# Redesigning a minibinder for a Streptomyces epimerase/dehydratase

The target is an NAD-dependent epimerase/dehydratase family protein from Streptomyces.

Target sequence: MKILVLGGTWFLGRAVAQAALDRGWSVDAFNRGRSGTAPDGTHEIHGDRTVREDLVHLAQQGPWDAVIDTSASELAPRDVLEGARALEPGARKYVYISTVNAYRG

Starting binder: MKIRLFIFYYEGEGGVQEIYIFAYDKDDSDEEEVVEFIEEFVEKNPDKAFNIKELENDSDVEIINVDSIEEIVDYIFDFLEED

Structure prediction before any mutation:
């Protein structure tokens, strides 16, 4: 399987990426390239998901078997959903995860 | 830590299978706050509208309790590995 993880340097996103690597899957991680690290073995794609040009460029790197968006708690709902609309055409499955008021990471 | 998941299943154009998971800590939040957050999400995305006020009667909605982030990951991978 080939998957894309949005926010793969955050606690939940890192856990998703690691679990996929443990299964022998190919993992792309989209993040801003900050000093936080995706797990060893991921393929990092750098960009800002609130920048339309970066989303278009990201979508061109598809398709993926699945896209997992773990960055929702950092963003306004509109920005999350514009990312989903850009990436859905290149995905068979799409997972959106938001933590509400309870995230402590 | 007690985490409650509201899980919405949706099939988009082209047959893409989607789940939307809203997770909250039951000890730190109440259900009204979670519903308000979901309603804002739905308002921004009318083509993915969910009937939040009838959650208990909607067969496309699943509500589960988990004790850890690892259980959320396990749930995601169960979904990813479905045919």
């Amino acid at each position: 399987m080939k998957i894309l993880v949005l926010g793969g340097t955050w606690f939940l996103g890192r856990a998703v990426a690691q679990a996929a690597l443990d299964r022998g899957w190919s993992v792309d991680a989209f993040n801003r390239g900050r000093s936080g690290t995706a797990p060893d073995g991921t393929h990092e794609i750098h960009g800002d998901r609130t920048v339309r040009e970066d989303l278009v460029h990201l979508a061109q790197q598809g398709p993926w078997d699945a896209v997992i968006d773990t960055s929702a708690s950092e963003l306004a709902p509109r920005d999350v959903l514009e990312g989903a609309r850009a990436l859905e055409p290149g995905a068979r499955k799409y997972v959106y995860i938001s933590t509400v008021n309870a995230y402590r990471g | 830590m007690k985490i409650r998941l509201f899980i919405f299943y949706y099939e988009g154009e082209g047959g893409v299978q989607e789940i939307y998971i809203f997770a909250y800590d039951k000890d730190d939040s109440d259900e009204e706050e979670v519903v308000e957050f979901i309603e804002e999400f739905v308002e921004k995305n009318p083509d993915k509208a969910f009937n939040i006020k009838e959650l208990e009667n909607d067969s496309d909605v699943e509500i589960i309790n988990v004790d850890s982030i690892e259980e959320i990951v396990d749930y995601i991978f169960d979904f990813l590995e479905e045919d």

All structures here are computed, so every effect on binding is a prediction rather than a measurement.

## N45M and N51S

Problem: Binder loop residue Asn45 rests against target Leu81, while Asn51, in helix 2, has no lasting target contact. Do N45M and N51S help or hurt binding?

Solution: They are predicted to help, and this variant becomes the baseline. Met45 still meets Leu81, Ser51 stays off the interface, and binder Glu18 and Tyr20 gain polar bonds to target Arg85. Methionine probably suits a hydrophobic neighbor better, though neither change is tested alone.

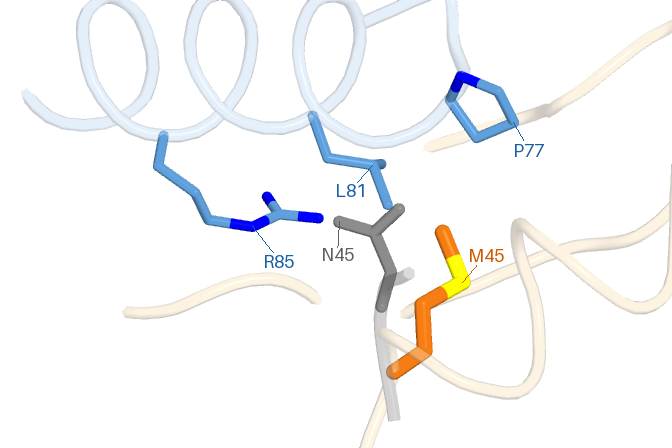
N45M with target Pro77, Leu81 and Arg85, showing the old side chain in gray, the new in orange and target residues in blue. Here and below, any dashes link polar atoms that lie close in one sampled model; only those that persist from model to model count as bonds in the text.

## S29V and E82S

Problem: In the binder's loops, Ser29 grazes target Asn101 and Glu82's backbone hydrogen-bonds to target Lys93. Tighter or looser binding after S29V and E82S?

Solution: Neither, really, in the prediction, so the baseline stays. Val29 reaches target Ala102 and Ser82 adds a hydrogen bond to Lys93. Binder Glu18 and Tyr20 lose target Arg85, perhaps offsetting those gains.

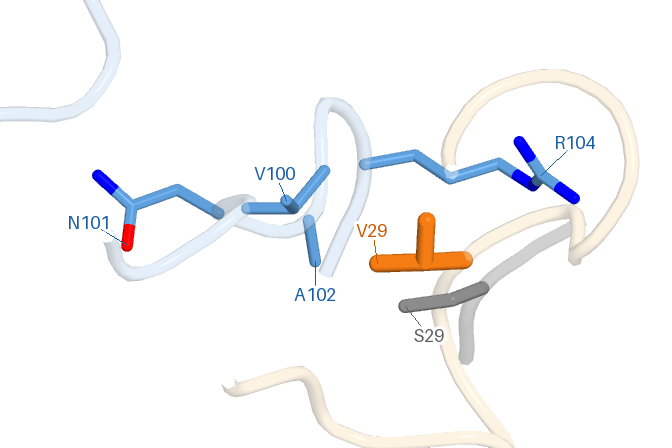
S29V with target Val100, Asn101 and Ala102.

## E18W and F77Y

Problem: Glu18, on binder strand 2, forms a salt bridge with target Arg85. Phe77, on helix 3, nestles among target Val16, Ala19, Ala20, Arg23 and Trp25. Any benefit from E18W and F77Y?

Solution: None, the pair is a predicted liability. Trp18 lies against target Ala84, Glu88 and Tyr94 but gives up the salt bridge. Tyr77 adds hydrogen bonds to the target backbone, which may not repay burying its hydroxyl.

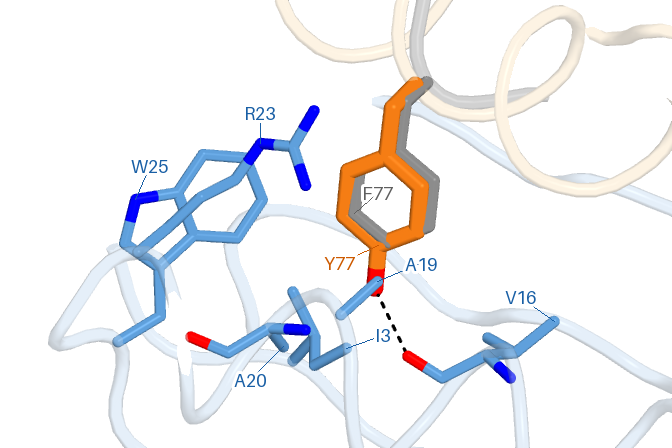
F77Y with target Val16, Ala19, Ala20, Arg23 and Trp25.

## Y24W and F41T

Problem: Tyr24, on binder strand 2, brushes target Val100. Phe41, on helix 1, contacts target Pro77, Val80, Leu81 and Tyr96. Do Y24W and F41T improve on the baseline?

Solution: No, predicted binding declines. Trp24 presses against Val100, but Thr41 makes no lasting contact. Losing the ring from that hydrophobic patch is the likely cost.

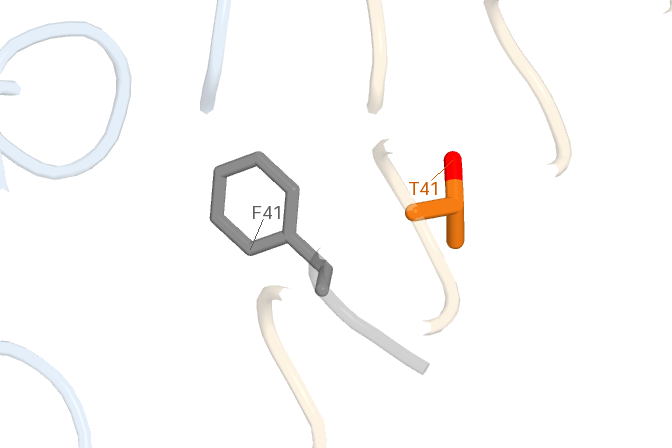
F41T, with the old binder overlaid on the new pose and no target residue near enough to draw.

## S29Q and L80W

Problem: Binder Ser29 skims target Asn101, and Leu80, on helix 3, sits against target Trp25 and Ile68. Do S29Q and L80W help or hurt?

Solution: They hurt predicted binding badly. The binder cannot be placed reliably, so its contacts offer no explanation. Tryptophan may simply be too large for leucine's space.

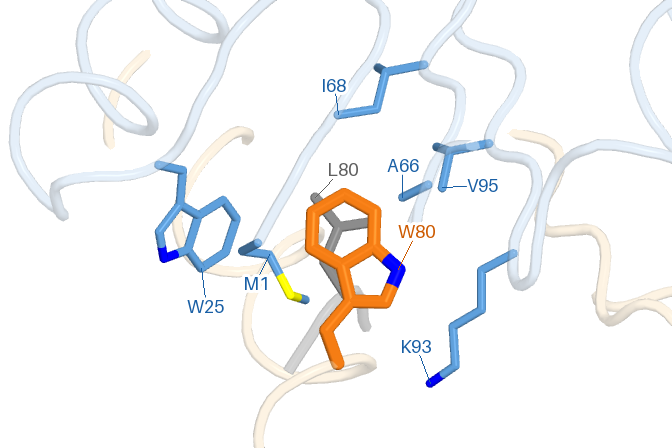
L80W with target Trp25, Ile68, Lys93 and Val95.

## Y24I and S29E

Problem: Binder Tyr24 and Ser29 only graze target Val100 and Asn101, respectively. Tighter or looser after Y24I and S29E?

Solution: Neither, by prediction, and the baseline stays. Ile24 keeps a light touch on Val100, while Glu29 finds no steady partner. The old side chains probably contribute little here.

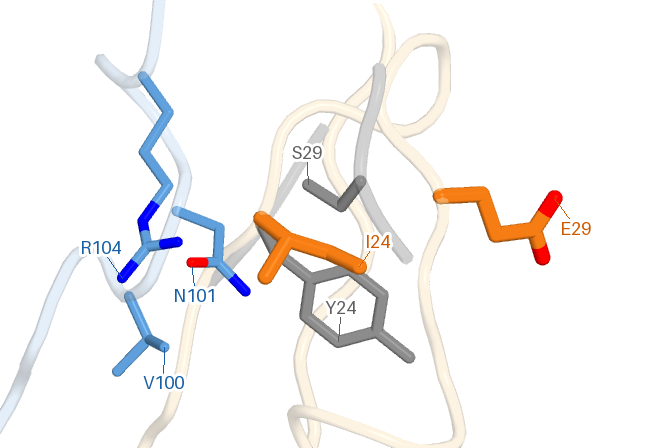
Y24I and S29E with target Val100, Asn101 and Arg104.

## S29V and E56I

Problem: Binder Ser29 just reaches target Asn101, and Glu56, on helix 2, is off the interface. Any benefit from S29V and E56I?

Solution: Yes, a predicted benefit, and both changes join the baseline. Val29 settles against target Val100, Asn101 and Ala102, while binder Phe41 gains target Ala72 and Ser73. Valine's nonpolar packing plausibly helps. However, S29V brings no gain alongside E82S, so Ile56 may matter despite having no steady contact.

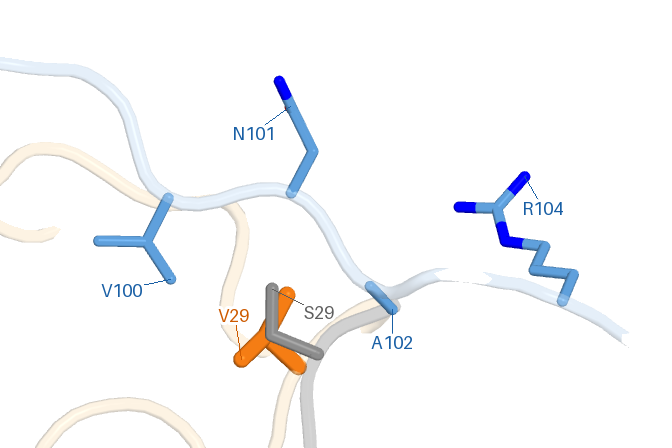
S29V with target Val100, Asn101, Ala102 and Arg104.

## F8Y and I19L

Problem: Phe8, on binder strand 1, has no lasting target contact. Ile19, on strand 2, pairs its backbone with target Tyr94 and Tyr96 and leans on Val95. Do F8Y and I19L improve binding?

Solution: No, predicted binding declines sharply. Leu19 keeps those contacts and Tyr8 adds none, though binder Val29 loses target Asn101 and Ala102. The contacts hardly explain so large a drop. Isoleucine's branching near the backbone may suit the strand better.

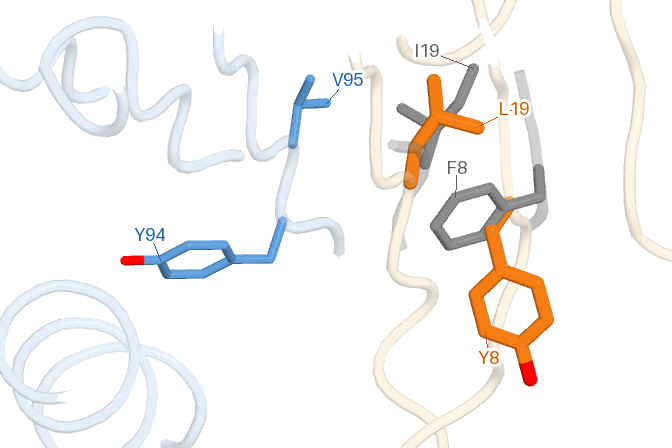
I19L and F8Y with target Tyr94 and Val95.

## E18S and I21F

Problem: Binder Glu18 now sits near the like-charged target Glu88, without its salt bridge. Binder Ile21 pairs with the backbone of target Tyr96 and Ser98 and touches Ile97. Do E18S and I21F help or hurt?

Solution: They hurt greatly in the model, and the binder docks differently. Phe21 touches target Val95 and Ile97 but loses the pairing, while Ser18 pairs with target Val100. The ring may be too bulky for the original alignment.

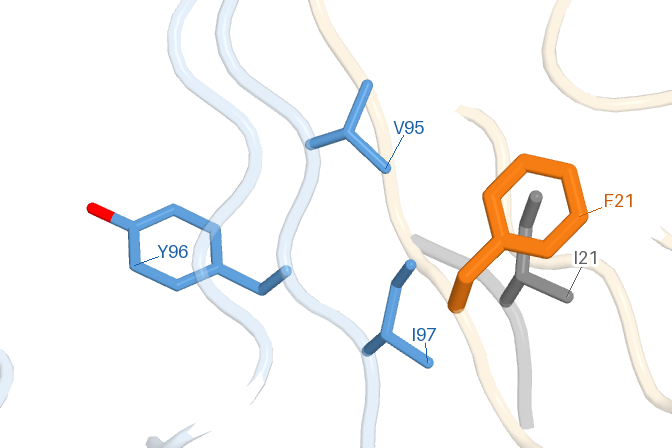
I21F with target Val95, Tyr96 and Ile97.

## E18K and Y20F

Problem: On binder strand 2, Glu18 neighbors target Glu88 and Tyr20 rests on target Tyr96. Tighter or looser after E18K and Y20F?

Solution: Much looser, as modeled. Lys18 forms a salt bridge with Glu88 and Phe20 keeps Tyr96, but binder Lys44 loses its hydrogen bonds to the target. The local contacts look favorable and do not explain the drop.

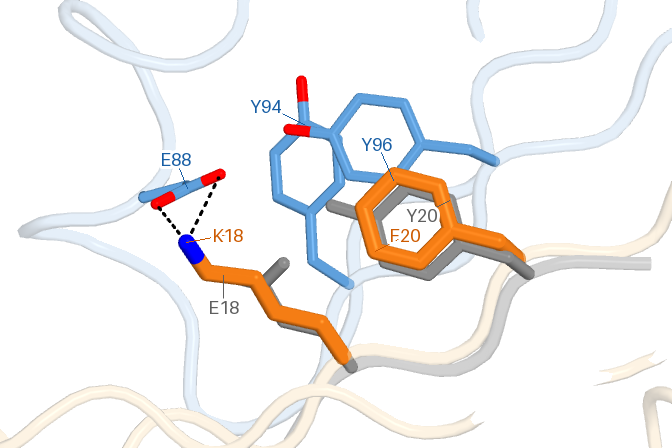
E18K and Y20F with target Glu88, Tyr94 and Tyr96.

## I19L and K44T

Problem: Binder Ile19 lies against target Val95. Lys44, on helix 1, hydrogen-bonds to the backbone of target Ser73 and Leu75 and touches Pro77 and Val80. Any benefit from I19L and K44T?

Solution: None, they are a predicted liability. Leu19 preserves its position's contacts, but Thr44 retains only Pro77. Threonine is probably too short to reach the backbone oxygens.

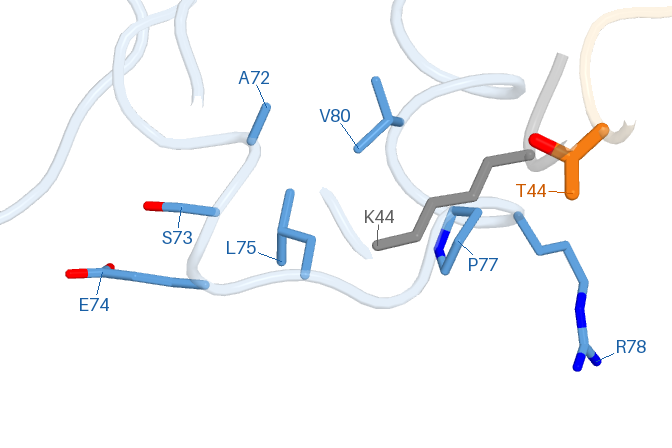
K44T with target Ser73, Leu75, Pro77 and Val80.

## F22W and F77L

Problem: Phe22, on binder strand 2, covers target Ser98 and Val100, while binder Phe77 spans the patch from target Val16 to Trp25. Do F22W and F77L improve on the baseline?

Solution: No, computed binding falls steeply. Leu77 loses Val16, and the strand slips, pairing binder Trp22 with target Tyr96 and binder Glu18 with target Val100. Crowding at 22, underfilling at 77 or both could be responsible.

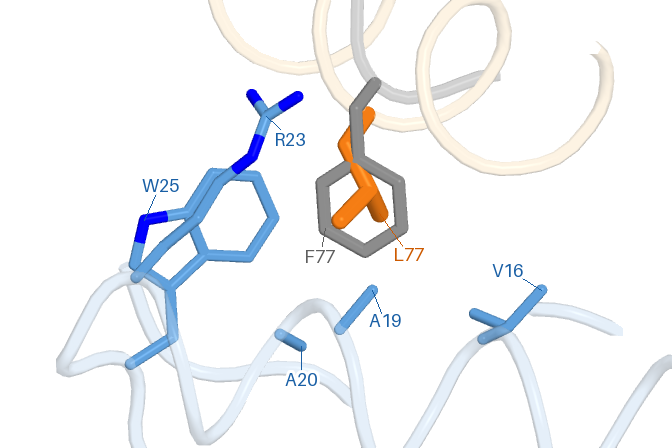
F77L with target Val16, Ala19, Ala20, Arg23 and Trp25.

## M45P and F79Y

Problem: Binder Met45 now contacts target Val80 and Tyr96, and Phe79, on helix 3, lies against target Lys93 and Val95. Do M45P and F79Y help or hurt?

Solution: They hurt predicted binding severely, and the binder adopts another pose. Tyr79 keeps its partners, while Pro45 has no lasting contact. Short, rigid proline may both vacate the patch and distort the loop.

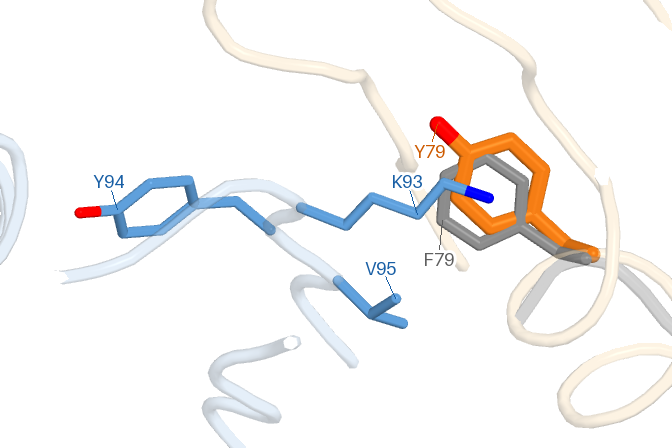
F79Y with target Lys93, Tyr94 and Val95.

## I19F and V73Y

Problem: Binder Ile19 meets target Val95 where the strands pair, and Val73, on helix 3, touches target Ala15. Tighter or looser after I19F and V73Y?

Solution: Far looser, by prediction. Tyr73 spreads over target Ala15, Val16 and Ala19, but the strand shifts, carrying Phe19 to target Thr99. The added bulk probably cannot fit the original pose.

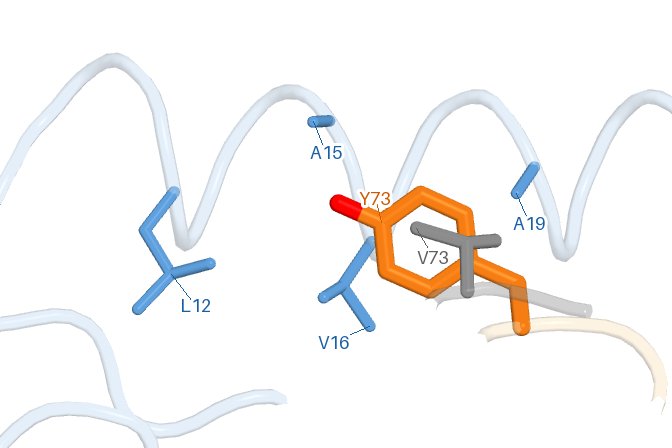
V73Y with target Leu12, Ala15, Val16 and Ala19.

## V29I and K44R

Problem: Binder Val29 touches target Val100 through Ala102, and binder Lys44 bonds to the backbone of target Ser73 and Leu75. Any benefit from V29I and K44R?

Solution: None, the model makes them a liability. Ile29 loses Val100 and Arg44 loses the hydrogen bonds, suggesting that shape matters even when hydrophobicity and charge are preserved.

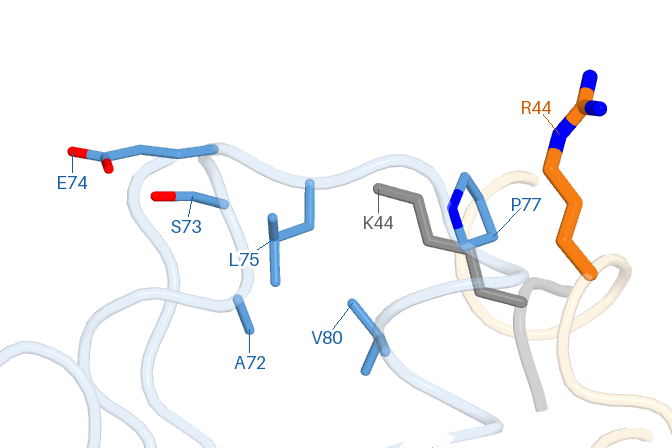
K44R with target Ser73, Leu75, Pro77 and Val80.

## P46S and F79I

Problem: Binder loop residue Pro46 rests on target Leu81, and binder Phe79 on target Lys93 and Val95. Do P46S and F79I improve binding?

Solution: No, predicted binding declines. Ser46 only skims Leu81, and Ile79 keeps just its backbone hydrogen bond to Lys93. Reduced nonpolar packing is the likely cause.

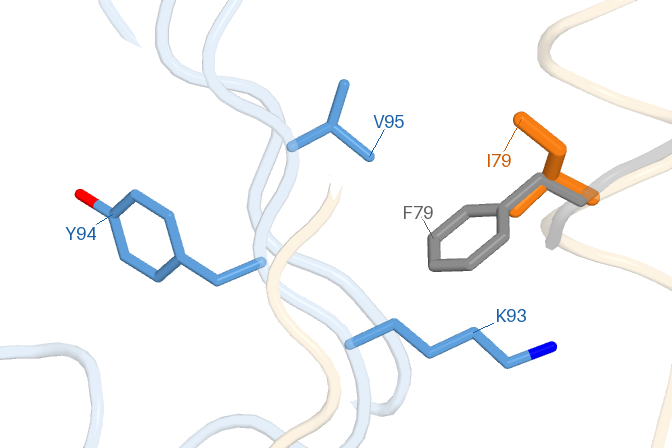
F79I with target Lys93, Tyr94 and Val95.

## What this target wants from a binder

The best design carries S29V, N45M, N51S and E56I, and is predicted to bind far better than the start.

Final binder: MKIRLFIFYYEGEGGVQEIYIFAYDKDDVDEEEVVEFIEEFVEKMPDKAFSIKELINDSDVEIINVDSIEEIVDYIFDFLEED

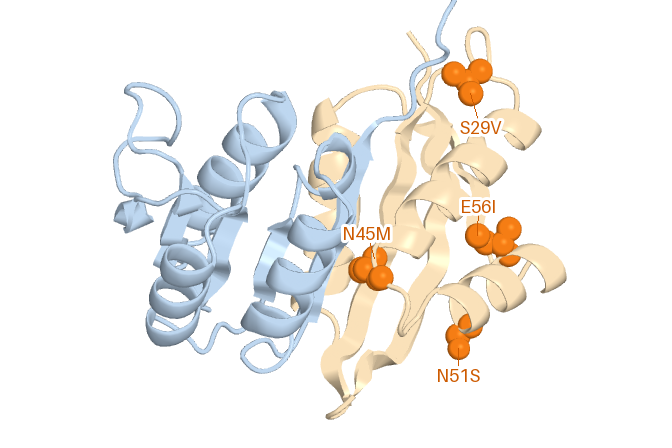
The final complex, with the target pale blue, the binder pale orange and side chains changed from the start as orange spheres.

The predictions favor a binder strand whose Gln17, Ile19, Ile21 and Ala23 pair with the target backbone from Arg92 to Val100. Isoleucine appears to suit 19 and 21, with phenylalanine at 22.

Around that strand, they favor fitted hydrophobic side chains on the binder: rings at 41, 77 and 79, methionine at 45, proline at 46, valine at 29 and 73, and leucine at 80. Lysine at 44 supplies hydrogen bonds that neither threonine nor arginine reproduces.

They disfavor larger aromatics at binder positions 19, 21, 22, 73 and 80, and smaller side chains at 41, 77 and 79. An added salt bridge or hydrogen bond does not ensure a predicted gain. Because the changes come in pairs, each single-position preference remains an inference.